The target was a bacterial acyl-phosphate glycerol 3-phosphate acyltransferase, possibly a single domain of it, with this sequence: MSLVGRFIYFLMGWHFEPLPPYFSSKHVIIGFPHTSNMDTVRAFAGFRIVRRTGHIMIKKEWFFRPLSFILKAIGGIPVNRSASQGVVEQMVEIFKTRDEFLLAIVPEGTRKKIRTIKTGFWHIARAADVSIICWYLDNQNKTSRWLGEIIPGEDKIADLILIRDIYEKAGYRFPLDITSLSQEKEENSTAKQSAK

The starting design was a 91-residue minibinder: SKKEKKIKKKIKKLIKKVIEKAGDAYDKIEAHGNAEEEIVYDIALFSFFAIMFAIDNPTEEAIDLLKSGLDILDALIENAADKEAVKEILN

Here is the predicted structure of the unmutated complex.
């Protein structure tokens, strides 16, 4: 039984919810908000409490000795953003080659100073044929929460709406901009057809 | 302020020491065949916690936490041959 993870949660005054019954060996886990480095600590400590390893993508350049020991030991995954193989393909390969793999992704970003949702997590989950778990760090109530699970289908926008509904039912905002995503999907489809 | 700059400078030095000693503790524990996955994870986790706390909170409290972390790492290095002692230190 790990006491380090529980000790960290105790010191911070936080509560970690038990794993829900749908938790399995492989998932993409989306989580937010990510407002400080301590949110990352809470993620690693929480996974330690439940005796799992949550993996986070980290730039390959950070994996020098002795820092690489700390990062690898807590579940950091080196990614090479300069490689010809894209980040989605790199993560899908890991999902295909491991018996257990939990990939934690912060889906929130900014576009023109507006909070928005990045959809790379959906593409990884779809291509790897794994479900998406909705997780939230509730700083107001100091609770790490498991909100639900989505099995990605063929319609990205439909799945993002289901995810938004999960978060909003729990009382949290999910900053989904359907108009921008629909416009981005239209532009990407035209570009792919032209490249053929 | 100059006091805040002095605290941040001291934190940078302590963080570097924590990173180096965490590696040293792992190396010594591994050399004695005591580097179980859970032990290795716990060394890295508390080291990561202390570092991230100090980065987010550059205060004298963070200095105390980093120094406490270094004391734990020193104890792990000194007791690397005794797996039960290592587990007790991480407890």
């Amino acid at each position: 039984m790990s006491l380090v993870g529980r000790f960290i949660y105790f010191l911070m005054g936080w509560h970690f919810e038990p794993l829900p019954p749908y938790f399995s060996s492989k998932h993409v886990i989306i989580g937010f908000p990510h407002t400080s480095n301590m949110d990352t600590v809470r993620a690693f400590a929480g996974f330690r409490i439940v005796r799992r390893t949550g993996h986070i993508m980290i730039k390959k350049e950070w994996f020098f000795r002795p820092l690489s020991f700390i990062l690898k030991a807590i579940g950091g995954i080196p990614v090479n953003r300069s490689a010809s193989q894209g980040v989605v393909e790199q993560m899908v390969e890991i999902f295909k080659t491991r018996d257990e793999f939990l990939l934690a992704i912060v889906p929130e970003g900014t576009r023109k100073k507006i909070r928005t949702i990045k959809t790379g997590f959906w593409h990884i989950a779809r291509a790897a044929d794994v479900s998406i778990i909705c997780w939230y760090l509730d700083n107001q109530n100091k609770t790490s929460r498991w909100l639900g699970e989505i099995i990605p289908g063929e319609d990205k926008i439909a799945d993002l709406i289901l995810i938004r509904d999960i978060y909003e039912k729990a009382g949290y905002r999910f900053p989904l901009d359907i108009t921008s995503l629909s416009q981005e999907k239209e532009e990407n489809s035209t570009a792919k057809q032209s490249a053929k | 302020s100059k006091k805040e700059k002095k605290i941040k400078k001291k934190i940078k030095k302590l963080i570097k020491k924590v990173i180096e000693k965490a590696g040293d503790a792992y190396d010594k524990i591994e050399a004695h065949g005591n580097a179980e996955e859970e032990i290795v994870y716990d060394i890295a986790l508390f080291s990561f916690f202390a570092i991230m706390f100090a980065i987010d909170n550059p205060t004298e409290e963070a200095i105390d936490l980093l120094k406490s972390g270094l004391d734990i790492l020193d104890a792990l290095i000194e007791n690397a041959a005794d797996k039960e002692a290592v587990k007790e230190i991480l407890n």

The site was a largely helical, hydrophobic surface. Binder helix 2 lay across target V4, I8, M38, V41, F44 and I74, with polar contacts to target S2 and R48 at one end and N37 at the other. Binder helix 1 met the target stretch from R65 to I70. All structures and effects on binding were computed, not measured, and each outcome reflects how favorably a predicted interface was judged. Each variant was built on and compared with the best design so far, called the working design. Edits always refer to binder residues.

Y41Q with M52L came out far behind the starting design in the prediction. Binder Y41 had hydrogen-bonded to the backbone of target F44 and rested against R48, A73 and I74. Glutamine instead hydrogen-bonded to target R48 and T53, giving up A73 and I74. Binder L52 still touched target N37 and V41, but nearby binder D56 lost its hydrogen bond to the target M38 backbone. This variant could not apportion the loss between the edits, and it was dropped.

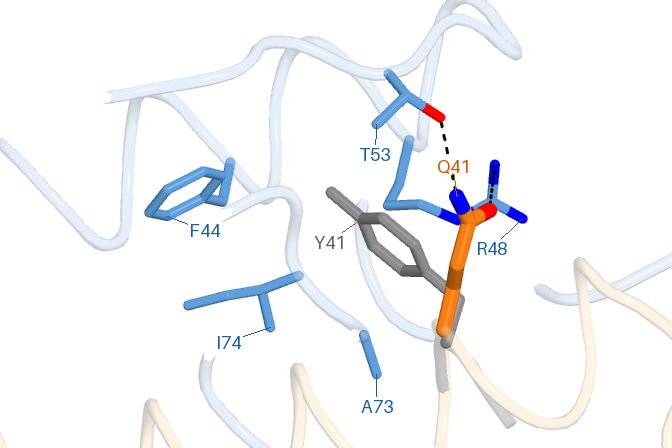
Y41Q is shown with target F44, R48, T53, A73 and I74, with the old side chain in gray, the new one in orange and target residues in blue. Throughout, dashed lines are the polar contacts of just the one model drawn; the text follows the consensus of the predictions, so the two can differ.

Y41W was predicted to bind more weakly. Tryptophan stayed against target R48 and I74 and reached T53, but lost the A73 contact and the hydrogen bond to the F44 backbone. A larger ring was apparently no advantage here, and the starting design was retained.

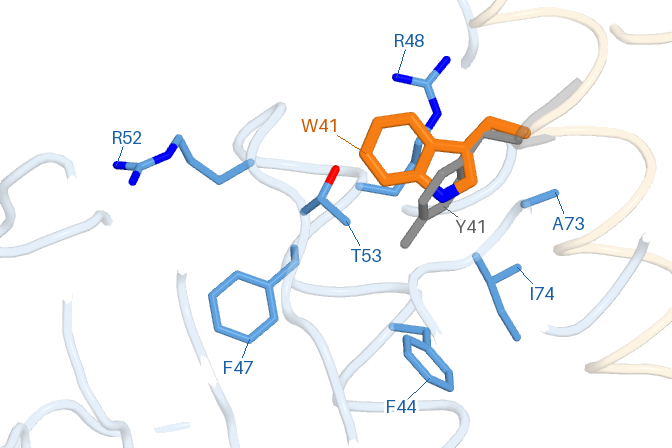
Y41W is shown among target residues including F44, R48, T53 and I74.

The calculation rated F48L harmless, though no better. Binder F48 had sat among target T40, V41, F44, I70 and I74, whereas leucine reached only V41 and F44. Binder A22 also lost touch with target I70. The thinner contacts did not explain the level result, though a smaller hydrophobic residue seemed adequate. The edit was not adopted.

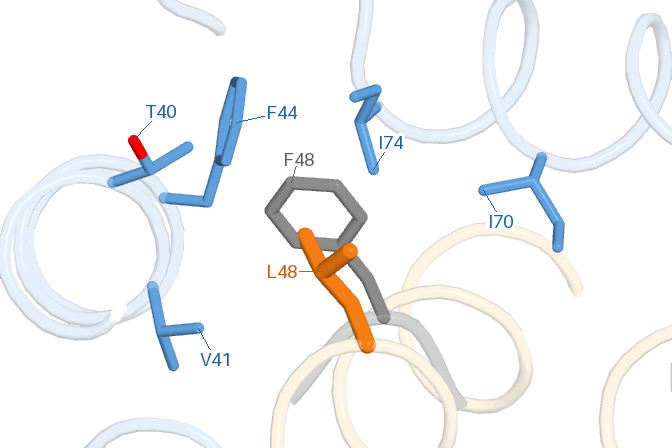
F48L is shown with target T40, V41, F44, I70 and I74.

Y26K with F49Y was favored by the calculation. Binder K26 lay against target F69 as tyrosine had, and binder Y49 kept the phenylalanine's contacts with target I8, L11, M38 and V41. Elsewhere, binder Y41 gained a hydrogen bond to the target I74 backbone. Lysine's methylene chain can rest on an aromatic ring, and tyrosine preserves phenylalanine's ring, so both edits plausibly added polarity without sacrificing packing. Neither could be credited alone, and both entered the working design.

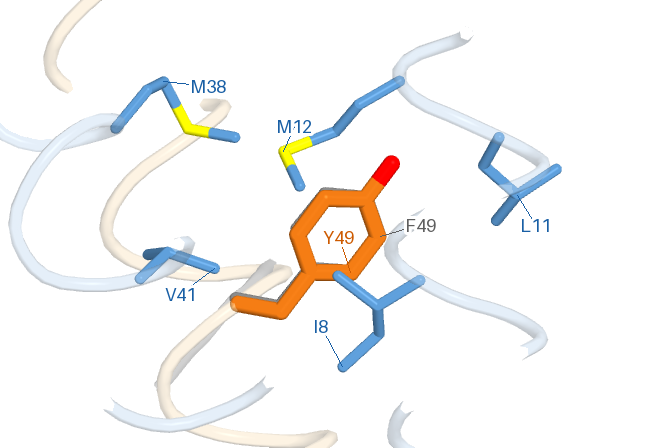
F49Y is shown with target I8, L11, M12, M38 and V41.

E38D left predicted binding about the same. Binder E38 had leaned on target R48 and formed salt bridges with R48 and R51, while the shorter aspartate kept only the bridge to R48. The extra reach of glutamate therefore seemed to matter little. The working design kept E38.

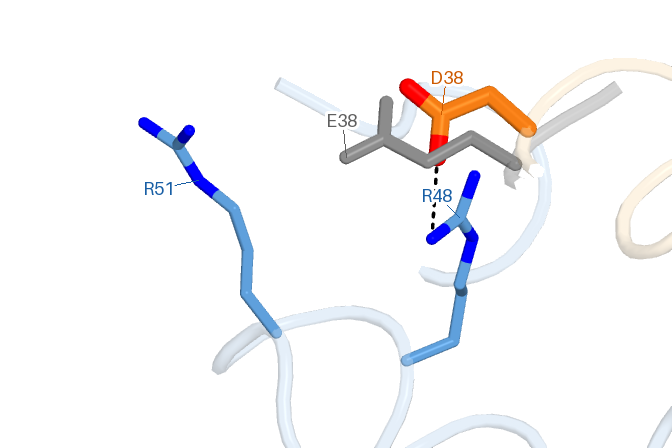
E38D is shown beside target R48 and R51.

Together, K26E, D42L and N91D were predicted to destabilize the complex. Binder D42 had hydrogen-bonded to target S2 and formed a salt bridge with R48, and leucine kept only its contact with target V4. Binder E26 still met target F69, while D91 lost the asparagine's marginal contact with target M1 and L3. Binder E38 and Y41 picked up target V4, but E38 lost its bridge to target R51, and binder I19 left target I70. Weaker polar pairing around the target arginines was a possible cause, although no edit was isolated. None was kept.

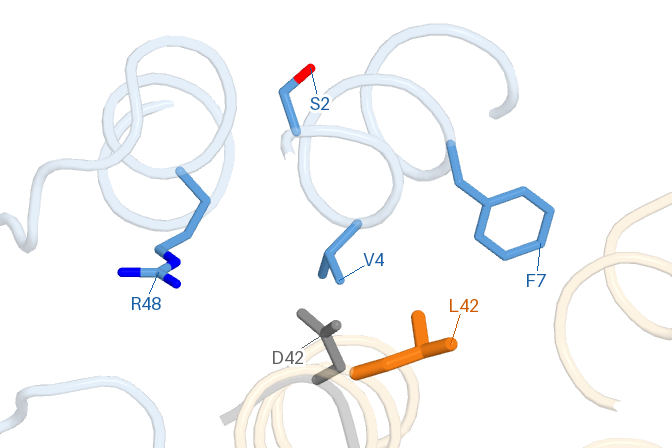
D42L is shown with target S2, V4, F7 and R48.

L90W, in binder helix 4, came out level in the prediction. Leucine had only grazed target V4, whereas tryptophan settled against it, and binder F46 gained contact with target F7. Extra hydrophobic contact at this edge appeared to add little, and L90 stayed.

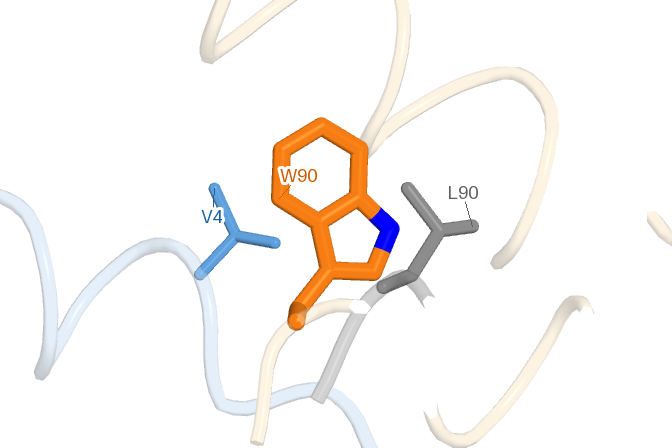
L90W is shown next to target V4.

A44R with Y49H was disfavored by the calculation. Binder A44 had sat against target I70, and binder Y49 against target I8, L11, M38 and V41. The variant docked differently, with R44 making no stable contact and H49 touching target N37. A long charged residue may have been hard to fit beside target I70, or histidine may have covered the hydrophobic patch poorly. The two effects could not be separated, and both edits were discarded.

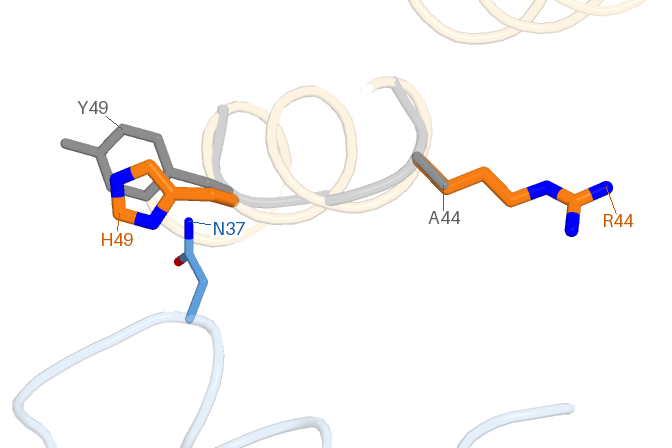
Y49H and A44R are shown with target N37, with the old binder laid onto the new pose.

K26I was predicted to be harmful. Unlike lysine, isoleucine made no lasting contact with target F69, and binder V40 lost its contact with that ring too. The short, branched side chain probably lacked the necessary reach, since tyrosine, lysine and glutamate had all touched the ring from this position. Lysine was retained.

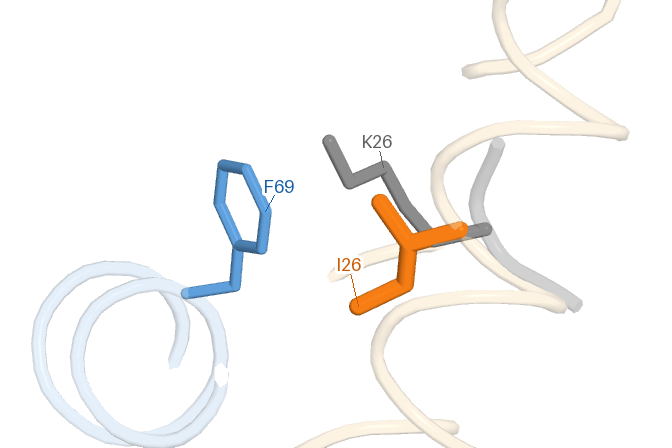
K26I is shown with target F69.

The variant combining K26Y, D42M and F48L was predicted to bind much more weakly. Binder Y26 still met target F69. Binder M42 kept target V4 but lost the polar links to S2 and R48, and binder E38 lost its salt bridges to target R48 and R51. Binder L48 again reached only target V41 and F44. Because F48L had been neutral on the starting design, the lost polar contacts were a reasonable suspect, though reverting position 26 or combining the edits could also have contributed. The working design was unchanged.

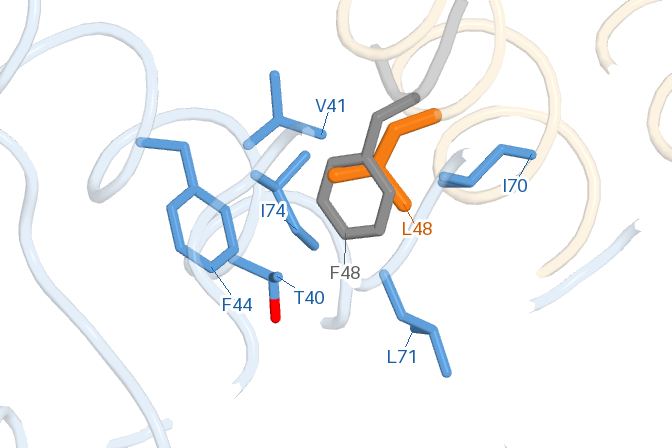
F48L is shown among target T40, V41, F44, I70, L71 and I74.

E38D, F46L and L76I together made no appreciable difference to the prediction. Binder D38 again kept only the salt bridge to target R48. Binder L46 rested on target V4, where phenylalanine had merely brushed V4 and I8. Position 76, in binder helix 3, had no consistent target contact with either side chain. These conservative edits appeared to be tolerated but were not carried forward.

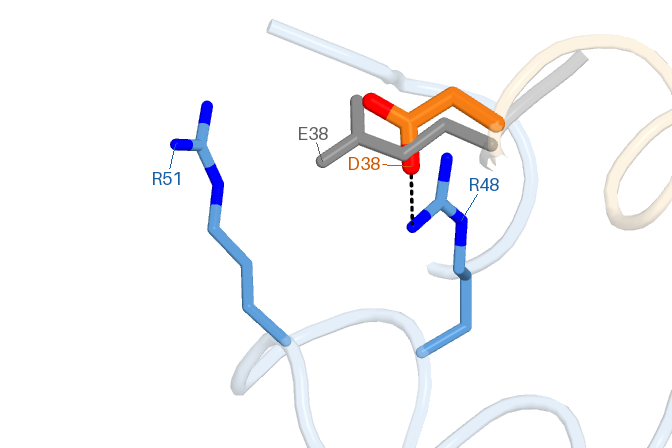
E38D is shown with target R48 and R51.

Y41Q on its own came out ahead in the prediction and joined the working design. Tyrosine's hydrogen bonds to the backbones of target F44 and I74 gave way to a glutamine hydrogen bond with target R48. Meanwhile, binder D42 lost its salt bridge to that arginine, and binder E38 no longer leaned on it. The flexible amide may have been a better partner for the arginine, although the contacts alone did not make the gain obvious. The earlier variant containing Y41Q had also carried M52L and lacked K26 and Y49, so its poor result could have reflected M52L or the different background.

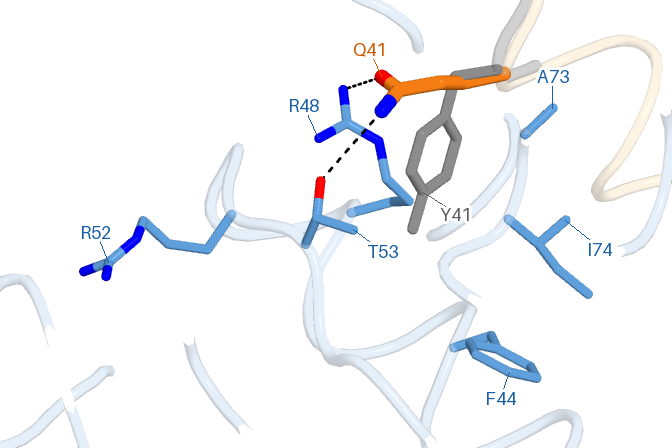
Y41Q is shown with target F44, R48, R52, T53, A73 and I74.

The calculation strongly disfavored D27W with F53V. Binder D27 had formed a salt bridge with target R65, and tryptophan found no stable contact in its place. Binder V53 still touched target M38, but with a much smaller side chain than phenylalanine. The lost charge pair, poorer coverage of the methionine, or both could have been responsible. Neither edit was retained.

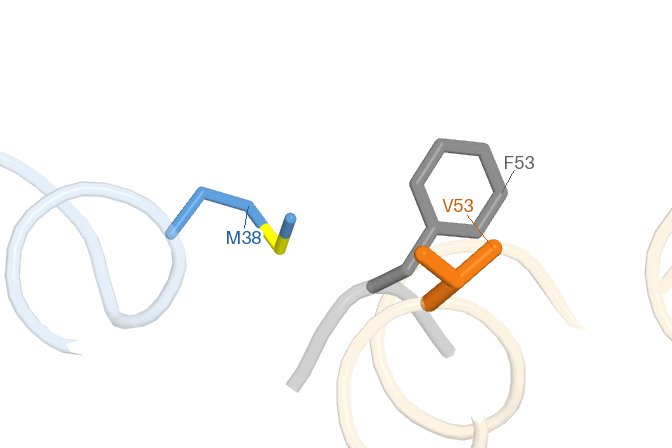
F53V is shown beside target M38.

A22L, D42N and Y49A were predicted to be very harmful in combination. In the working design, binder A22 had touched target I70, binder D42 had engaged target S2 and V4, and binder Y49 had covered target I8, L11, M38 and V41. The variant could not be placed reliably on the target, so its contacts were unknown. Removing the large ring was a plausible cause, but crowding at position 22 or loss of charge at position 42 could not be excluded. The variant was set aside.

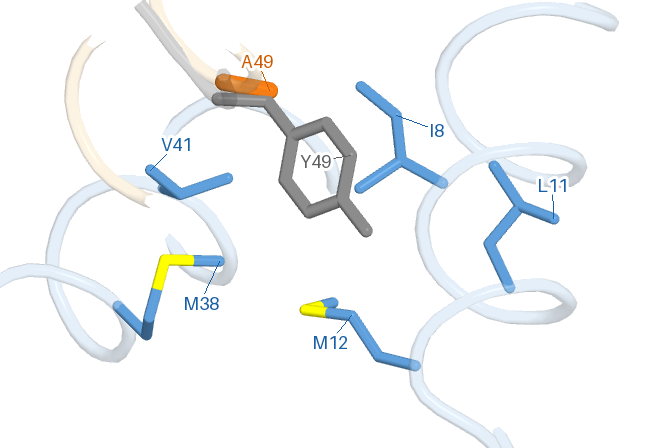
Y49A is shown with target I8, L11, M12, M38 and V41.

A44Y with F48D fell far behind in the prediction and gave no trustworthy binding geometry. Binder A44 had fitted against target F69 and I70, and binder F48 among target T40, V41, F44, I70, L71 and I74. Burying a carboxylate among such residues is generally costly, which would be consistent with the earlier tolerance of leucine. Tyrosine may also have been too large for position 44, as arginine may have been. Neither explanation was tested alone, and both edits were rejected.

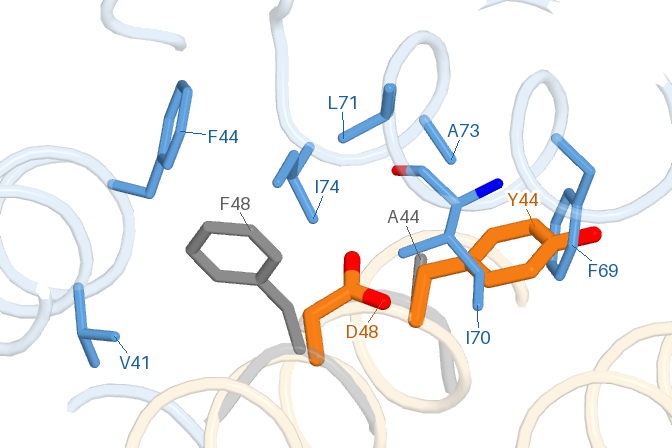
F48D and A44Y are shown with target V41, F44, F69, I70, L71, A73 and I74, with the variant laid onto the earlier design's pose.

I19M, G23L and H32K, all in binder helix 1, were predicted to stabilize the complex. Binder G23 had scarcely reached target F69, whereas leucine lay against R65, P66 and F69. Binder M19 kept isoleucine's contacts with target P66, L67 and I70, and position 32 had no persistent target contact before or after. Binder Q41 stopped resting on target R48 but kept its hydrogen bond. Leucine's new contacts, along with its greater helix propensity than glycine, offered the likeliest explanation, although that edit was not isolated. All three were carried forward.

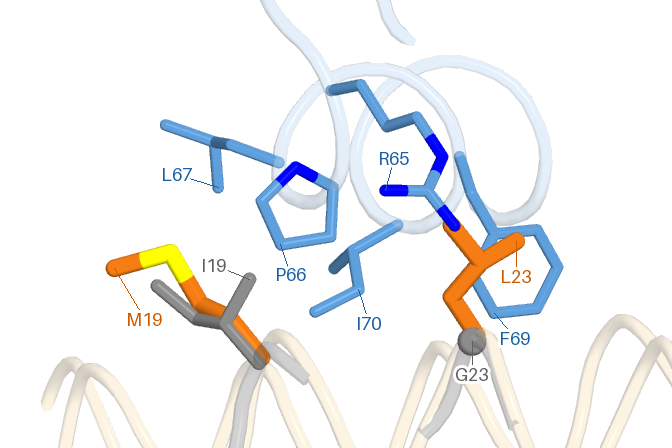
I19M and G23L are shown with target R65, P66, L67, F69 and I70.

This variant was the best design overall and was predicted to bind much more tightly than the starting design, with a confidently modelled interface. It carried I19M, G23L, Y26K, H32K, Y41Q and F49Y, giving this sequence: SKKEKKIKKKIKKLIKKVMEKALDAKDKIEAKGNAEEEIVQDIALFSFYAIMFAIDNPTEEAIDLLKSGLDILDALIENAADKEAVKEILN

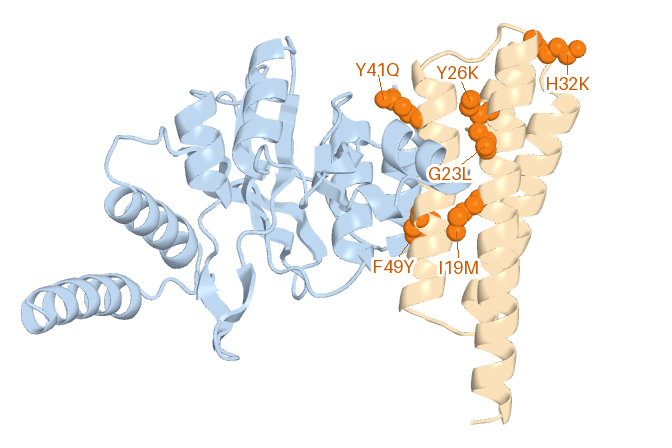
The whole final complex is shown with the target in pale blue, the binder in pale orange and the side chains that differ from the start as orange spheres.

Overall, the predictions favored a hydrophobic face on binder helix 2, with L45, F48, Y49, M52 and F53 covering the target surface around I8, M38, V41 and F44. The favored binders had a small residue at 44, a hydrophobic one at 48 and a large aromatic ring at 49. Polar groups flanked this face: binder Q41 hydrogen-bonded to target R48, binder D42 to target S2, and binder D56 to target N37 and the M38 backbone. On binder helix 1, the calculation favored side chains long enough to reach the target patch around P66 and F69, as M19, L23 and K26 did.

The predictions argued against isoleucine at binder position 26 and tryptophan at 41. With less certainty, because the edits came in groups, they also argued against bulk at 44, charge at 48, smaller residues at 49 or 53, leucine at 52, and replacing the aspartates at 27 or 42. Shortening the acid at 38 or enlarging the residue at 90 brought no predicted benefit.